Client: The target is PTS fructose transporter subunit IIA, from unclassified Elusimicrobiota.

Target sequence: MKILDFLAESCVLTELEGKTKKAVVTELVEVLAKKKSQLKNVDKVVEAIMKRESTGSTGIGQGVAIPHAKSEDVTRIVASLGISKAGIDFDSLDGEPVYIIFLMVAPPESISEHLQAIAKISRLLKDKFFRQSLRDAQTPSDIIKIIKEEDEL

Starting binder: MKKKEKEKLEKFKKEIEKIEKELEGMQKEIKRLEEKFEEHLKGIKDEEEREKQAERYKFKMRILKFIYNNVQQELKELKEILEKIKKEAEKQ

Consultant: Every structure and outcome here is computed, so the verdicts come from prediction rather than an assay.

Client: Could R56H+F59H+E74D boost binding? All three sit on the binder's second helix. R56 has no steady partner, F59 rests on target I60, G61, Q62 and K126, and E74 pairs with target K70 and touches L115.

Consultant: No, predicted binding falls sharply, and no reliable complex emerges. Polar histidine may suit the loop around target I60 poorly.

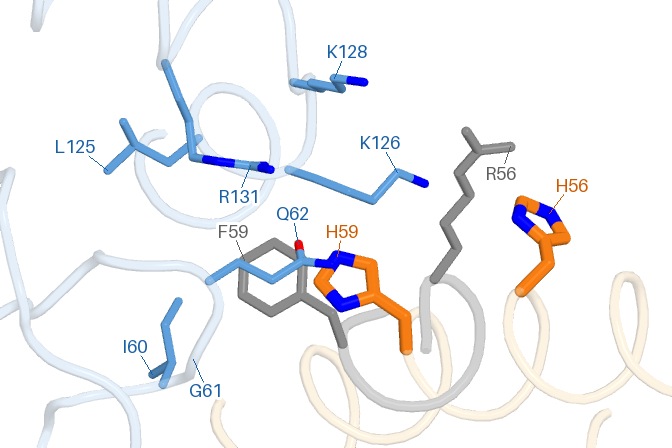
F59H+R56H near target I60, Q62 and K126, with old side chains gray, new ones orange and target residues blue. Only one of the repeated predictions is pictured each time, with dashes for its possible hydrogen bonds; the discussion ignores those that don't recur across predictions.

Client: What does F59L+K60A+F66W do to affinity? Besides F59, it changes K60, which touches target K126, and F66, nestled among target T58, I60, I66, H68 and I118.

Consultant: It greatly lowers predicted affinity, leaving the docking uncertain. Tryptophan may be too large for that largely hydrophobic pocket.

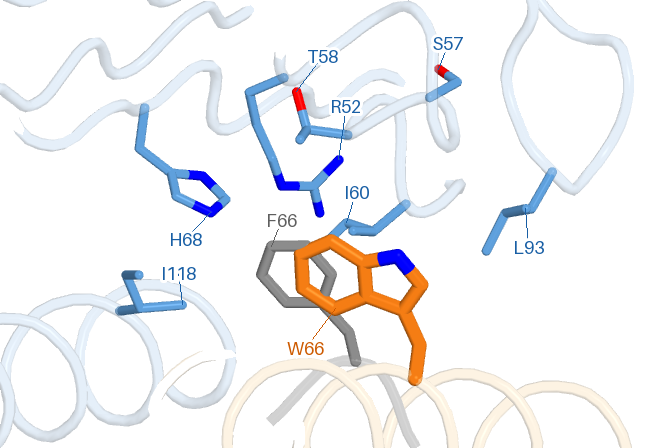
F66W near target T58, I60, H68 and I118.

Client: Is E15H+F59L+E77D bad news? E15, on the first helix, grazes target S112, F59 covers the target's I60 loop, and E77 pairs with target K70.

Consultant: Yes, very bad news in the prediction, with no trustworthy arrangement. Leucine may fit the loop poorly, or the shorter aspartate may fall short of the lysine.

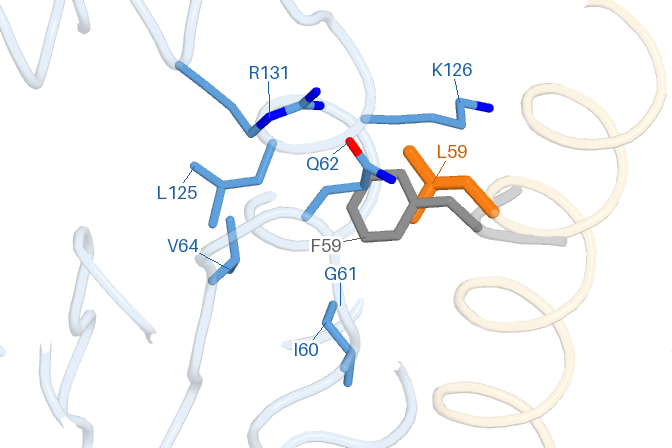
F59L near target I60, G61 and Q62.

Client: How would K60G+R62Y+E74M change engagement? K60 and E74 meet target K126 and K70 respectively, while R62 hydrogen-bonds to target I60's backbone and leans on L93.

Consultant: Predicted engagement weakens drastically, with no clear binding mode. Glycine may loosen the helix, and tyrosine probably cannot reproduce arginine's backbone bond.

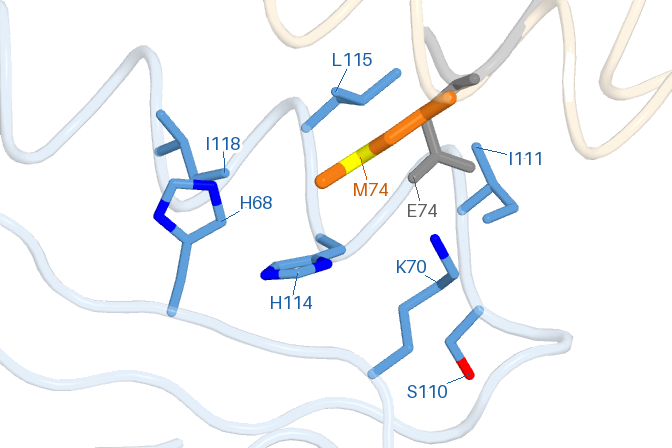
E74M near target K70, I111 and L115.

Client: Should F59N+R62L+F66K keep, gain or lose binding? All three original residues contact target I60.

Consultant: It is expected to lose heavily, and finds no convincing placement. The likely trouble is polar and charged groups replacing two rings on a greasy surface, while leucine offers no side-chain hydrogen bond.

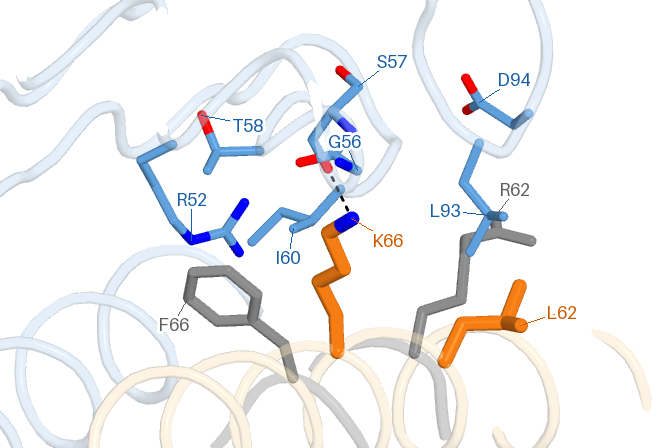
F66K+R62L near target T58, I60 and L93.

Client: Could F66G+E74W+E77D boost binding? F66 fills the pocket, and both glutamates pair with target K70.

Consultant: No, predicted binding drops steeply, without a dependable complex. Glycine would empty the pocket, which may be enough to explain it.

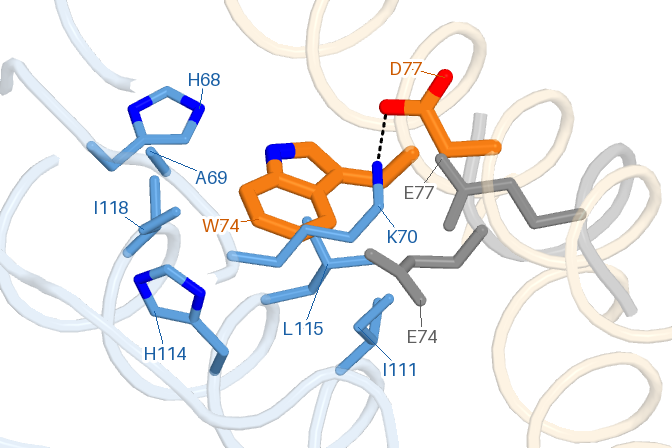
E74W+E77D near target K70, I111 and L115.

Client: What does E38K+F59M+V71I do to affinity? E38, on the first helix, has no regular partner, F59 covers the loop, and V71 touches target L115.

Consultant: Predicted affinity is much lower. Binder I71 keeps target L115, but M59 holds only target Q62 and K126. Binder K60 and R62 also lose their packing, so that end of the interface seems to loosen, though the responsible change is unclear.

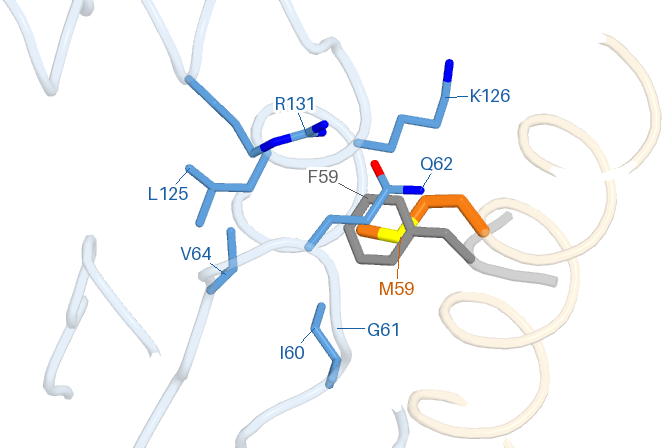
F59M near target I60, Q62 and K126.

Client: Is I67V+V71L+L78A bad news? I67 lies against target A119, S122 and R123, V71 against L115, and L78 against I111.

Consultant: Yes, predicted binding declines. Binder L71 and A78 keep their partners and the first helix gains contacts, but V67 retains only target A119, and binder F66 loses target I118. Valine may be too short to span this stretch of target helix.

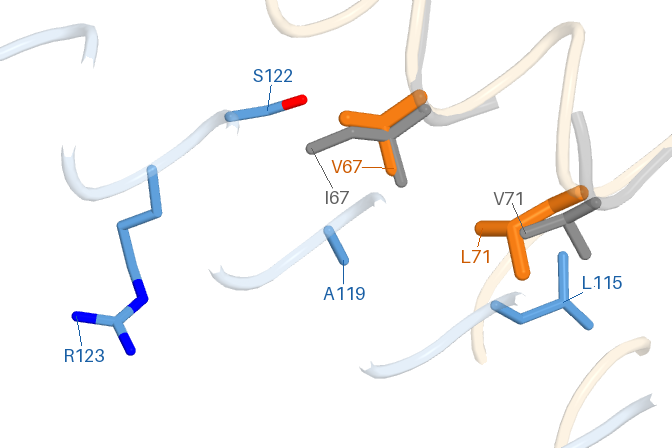
I67V+V71L near target L115, A119, S122 and R123.

Client: How would E22W+F59M+I63V change engagement? E22, on the first helix, has no steady contact, F59 covers the loop, and I63 touches target S122 and K126.

Consultant: It strengthens predicted engagement and becomes the working design. Binder W22 lies across target L115, Q116 and A119, V63 adds target R123, and M59 keeps all of phenylalanine's partners. Tryptophan's broad ring plausibly buries more hydrophobic surface. F59M has now appeared in both a loss and a gain, so its companions matter.

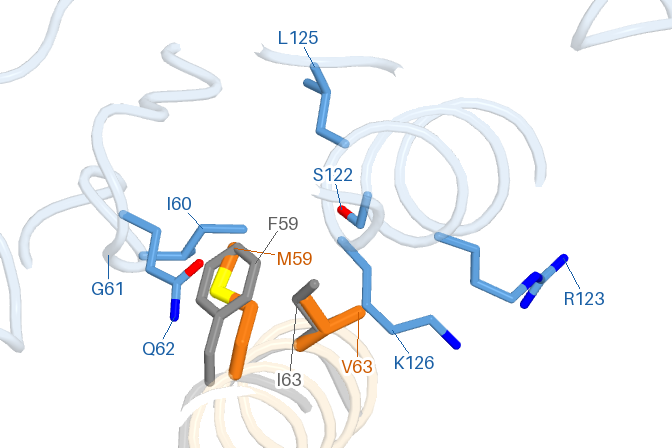
F59M+I63V near target I60, S122, R123 and K126.

Client: Should K60S+N70E+V71Y keep, gain or lose binding? K60 touches target K126, N70 hydrogen-bonds to target H68, and V71 meets target L115.

Consultant: It is expected to keep about the same binding, so the working design stays. Binder E70 adds a salt bridge to target R52 and Y71 holds target L115, but S60 only brushes target K126 and W22 loses its packing. Gains and losses may cancel.

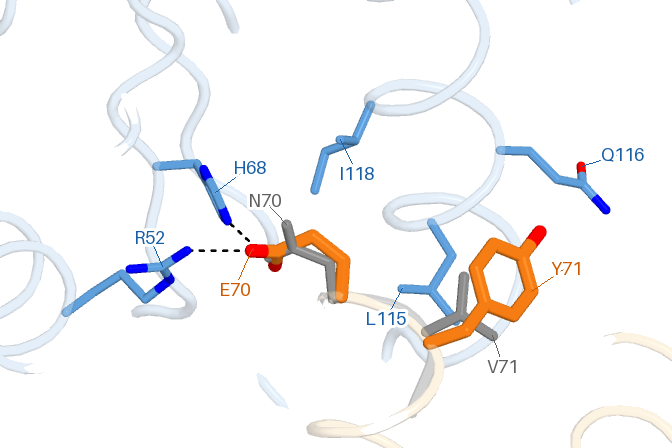
N70E+V71Y near target R52, H68 and L115.

Client: Could M59S+I67W+L78T boost binding? M59 covers the loop, I67 spans target A119, S122 and R123, and L78 touches target I111.

Consultant: No, predicted binding falls a long way and the binder shifts. Its S59 loses the loop, T78 hardly reaches target I111, and W67 moves onto target I60, H68 and I118. The bulky ring may displace the helix, with serine too small to anchor it.

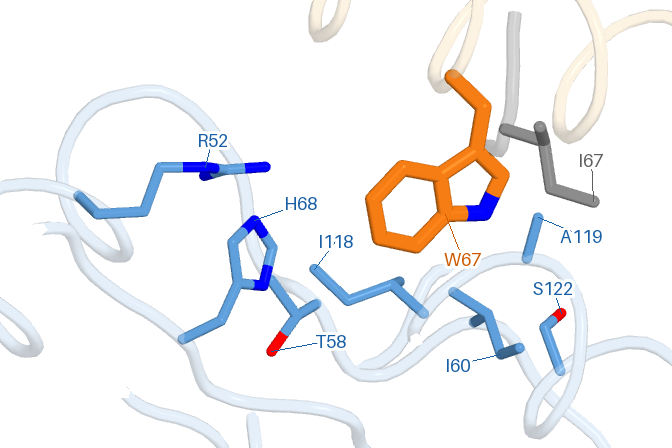
I67W near target I60, H68 and I118.

Client: What does E55M+K60E+E74K do to affinity? E55 grazes target Q62, K60 touches target K126, and E74 meets target K70, I111 and L115.

Consultant: It sharply lowers predicted affinity, leaving no credible docking. Lysine at binder position 74 would face target K70, so repulsion is a plausible cause.

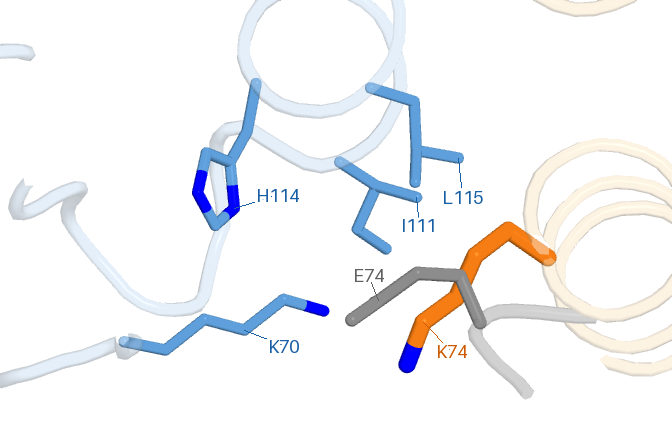
E74K near target K70, I111 and L115.

Client: Is E15L+M26V+K60D bad news? E15 now hydrogen-bonds to target S112, M26 on the same helix has no steady partner, and K60 touches target K126.

Consultant: No, the prediction is good news, and this becomes the working design. Binder D60 forms a salt bridge with target K126, L15 skims target S112, and V26 stays uninvolved. Replacing like charges with opposite ones may help, although no variant isolates that change.

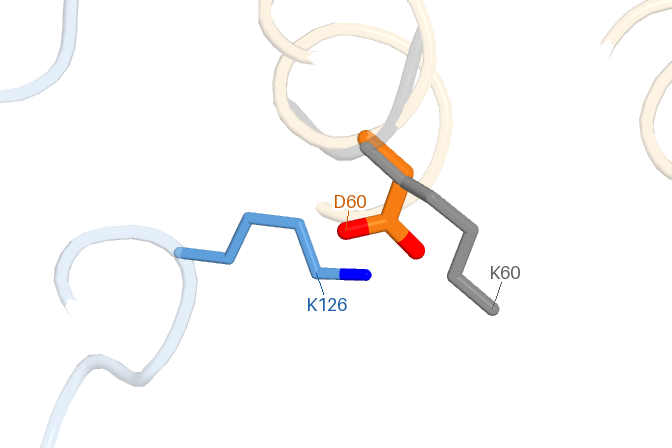
K60D beside target K126.

Client: How would V63I+L64I+E74R change engagement? V63 touches target S122, R123 and K126, L64 grazes target R123, and E74 pairs with target K70.

Consultant: Predicted engagement is far weaker, with no reliable placement. Isoleucine at 63 was tolerated originally, so suspicion falls more on another positive charge facing target K70.

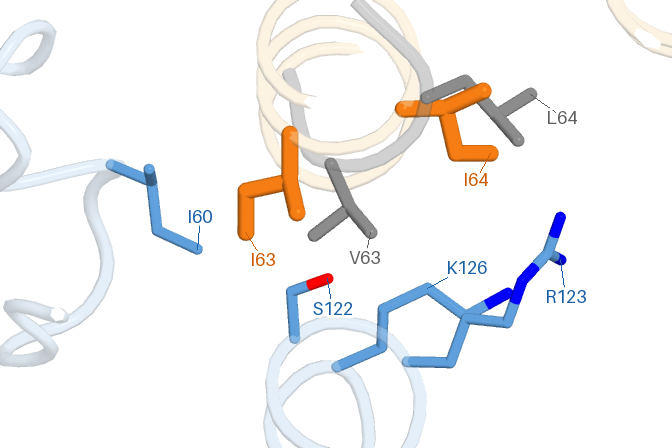
V63I+L64I laid onto the earlier design's pose, near target S122, R123 and K126.

Client: Should E55D+L64M+L78Q keep, gain or lose binding? E55 and L64 just reach target Q62 and R123 respectively, and L78 rests on target I111.

Consultant: It is expected to lose binding. Binder M64 settles against target R123 and Q78 still meets target I111, but R62 loses its backbone bond, and W22 and D60 lose some packing. Those losses may explain the decline, though their cause is unclear.

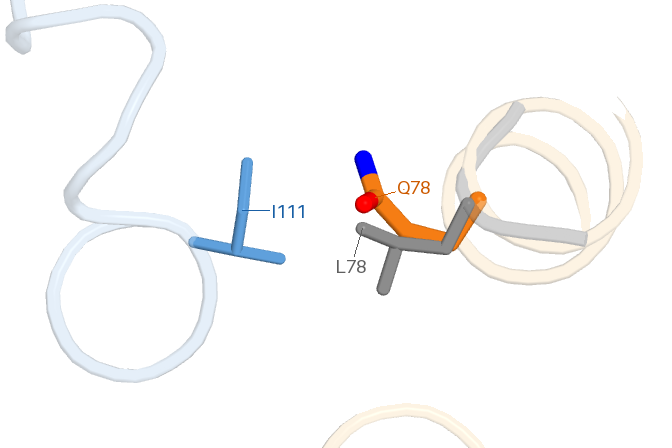
L78Q beside target I111.

Client: Could D60S+F66R+I67V boost binding? D60 pairs with target K126, F66 fills the pocket, and I67 touches target A119 and R123.

Consultant: No, predicted binding falls severely, and the complex is unresolved. Serine at 60 was tolerated earlier, so the likelier problem is arginine's charge in the hydrophobic pocket, perhaps worsened by the shorter valine.

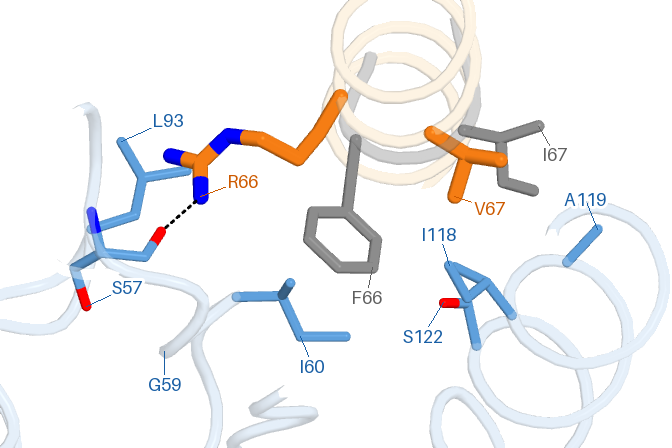
F66R+I67V near target I60, I118 and A119.

Client: What does N70T+V71Y+E74A do to affinity? N70 hydrogen-bonds to target R52 and H68, V71 touches target L115, and E74 meets target K70, I111 and L115.

Consultant: It raises predicted affinity, giving a new working design. Binder T70 rests on target I118, Y71 on L115, and A74 on I111 and L115, while binder I19 also reaches target L115. The salt bridges from binder positions 60 and 74 disappear, so neither looks essential. Small side chains may let these hydrophobic surfaces fit more closely.

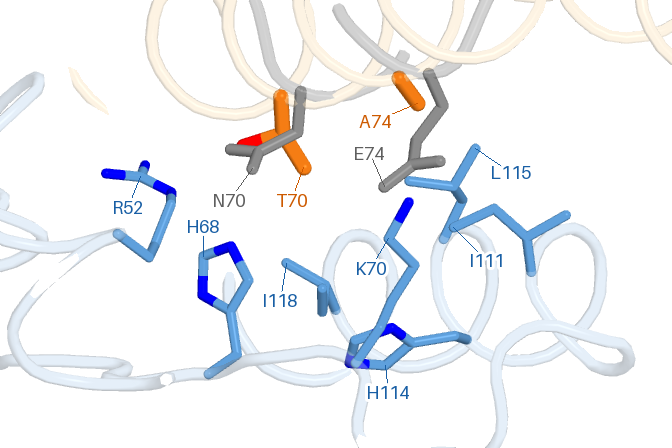
E74A+N70T near target I111, L115 and I118.

Client: Is E29D+F66P+Y71Q bad news? E29, on the first helix, pairs with target R123, F66 fills the pocket, and Y71 covers target L115.

Consultant: Yes, the predicted loss is large, with no believable complex. Proline probably both vacates the pocket and distorts the helix.

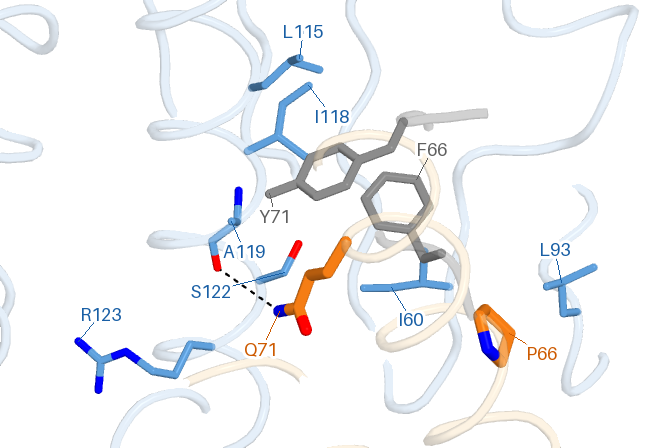
F66P+Y71Q near target I60, L115 and I118.

Client: Which design is best overall?

Consultant: The one carrying E22W+F59M+I63V, E15L+M26V+K60D and N70T+V71Y+E74A. It is predicted to bind far better than the start, with a confidently modelled interface.

Final binder: MKKKEKEKLEKFKKLIEKIEKWLEGVQKEIKRLEEKFEEHLKGIKDEEEREKQAERYKMDMRVLKFIYNTYQQALKELKEILEKIKKEAEKQ

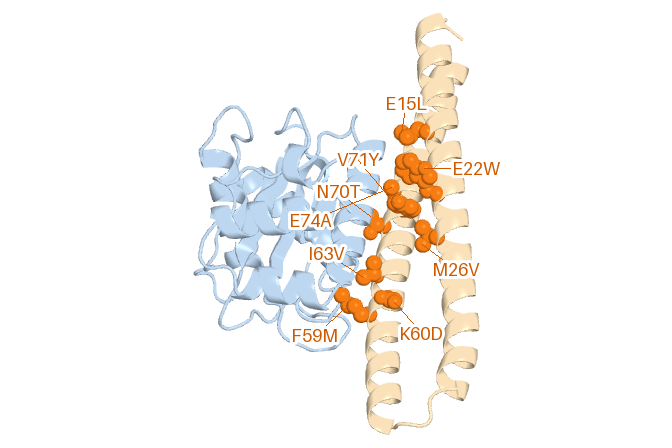
The whole final complex, with the target pale blue, the binder pale orange and side chains that differ from the start as orange spheres.

Client: What does this target want from a binder?

Consultant: The predictions favor a hydrophobic core, centred on binder F66 in the pocket by target I60, H68 and I118. Every variant replacing it fared much worse. Beside it, they favor methionine or phenylalanine at 59 over the loop, R62 bonding to the target backbone, and V63 and I67 along the target helix.

Toward target I111, L115 and I118, they favor small T70 and A74, with further cover from binder L15, I19 and Y71, and W22 against target S112 and Q116. At the edges, binder E29, D60 and E77 offer acidic side chains to target R123, K126 and K70 respectively.

They disfavor polar residues at 59, shrinking or greatly enlarging 67, and large or positive replacements at 74. Since changes always came in groups, these preferences remain inferences.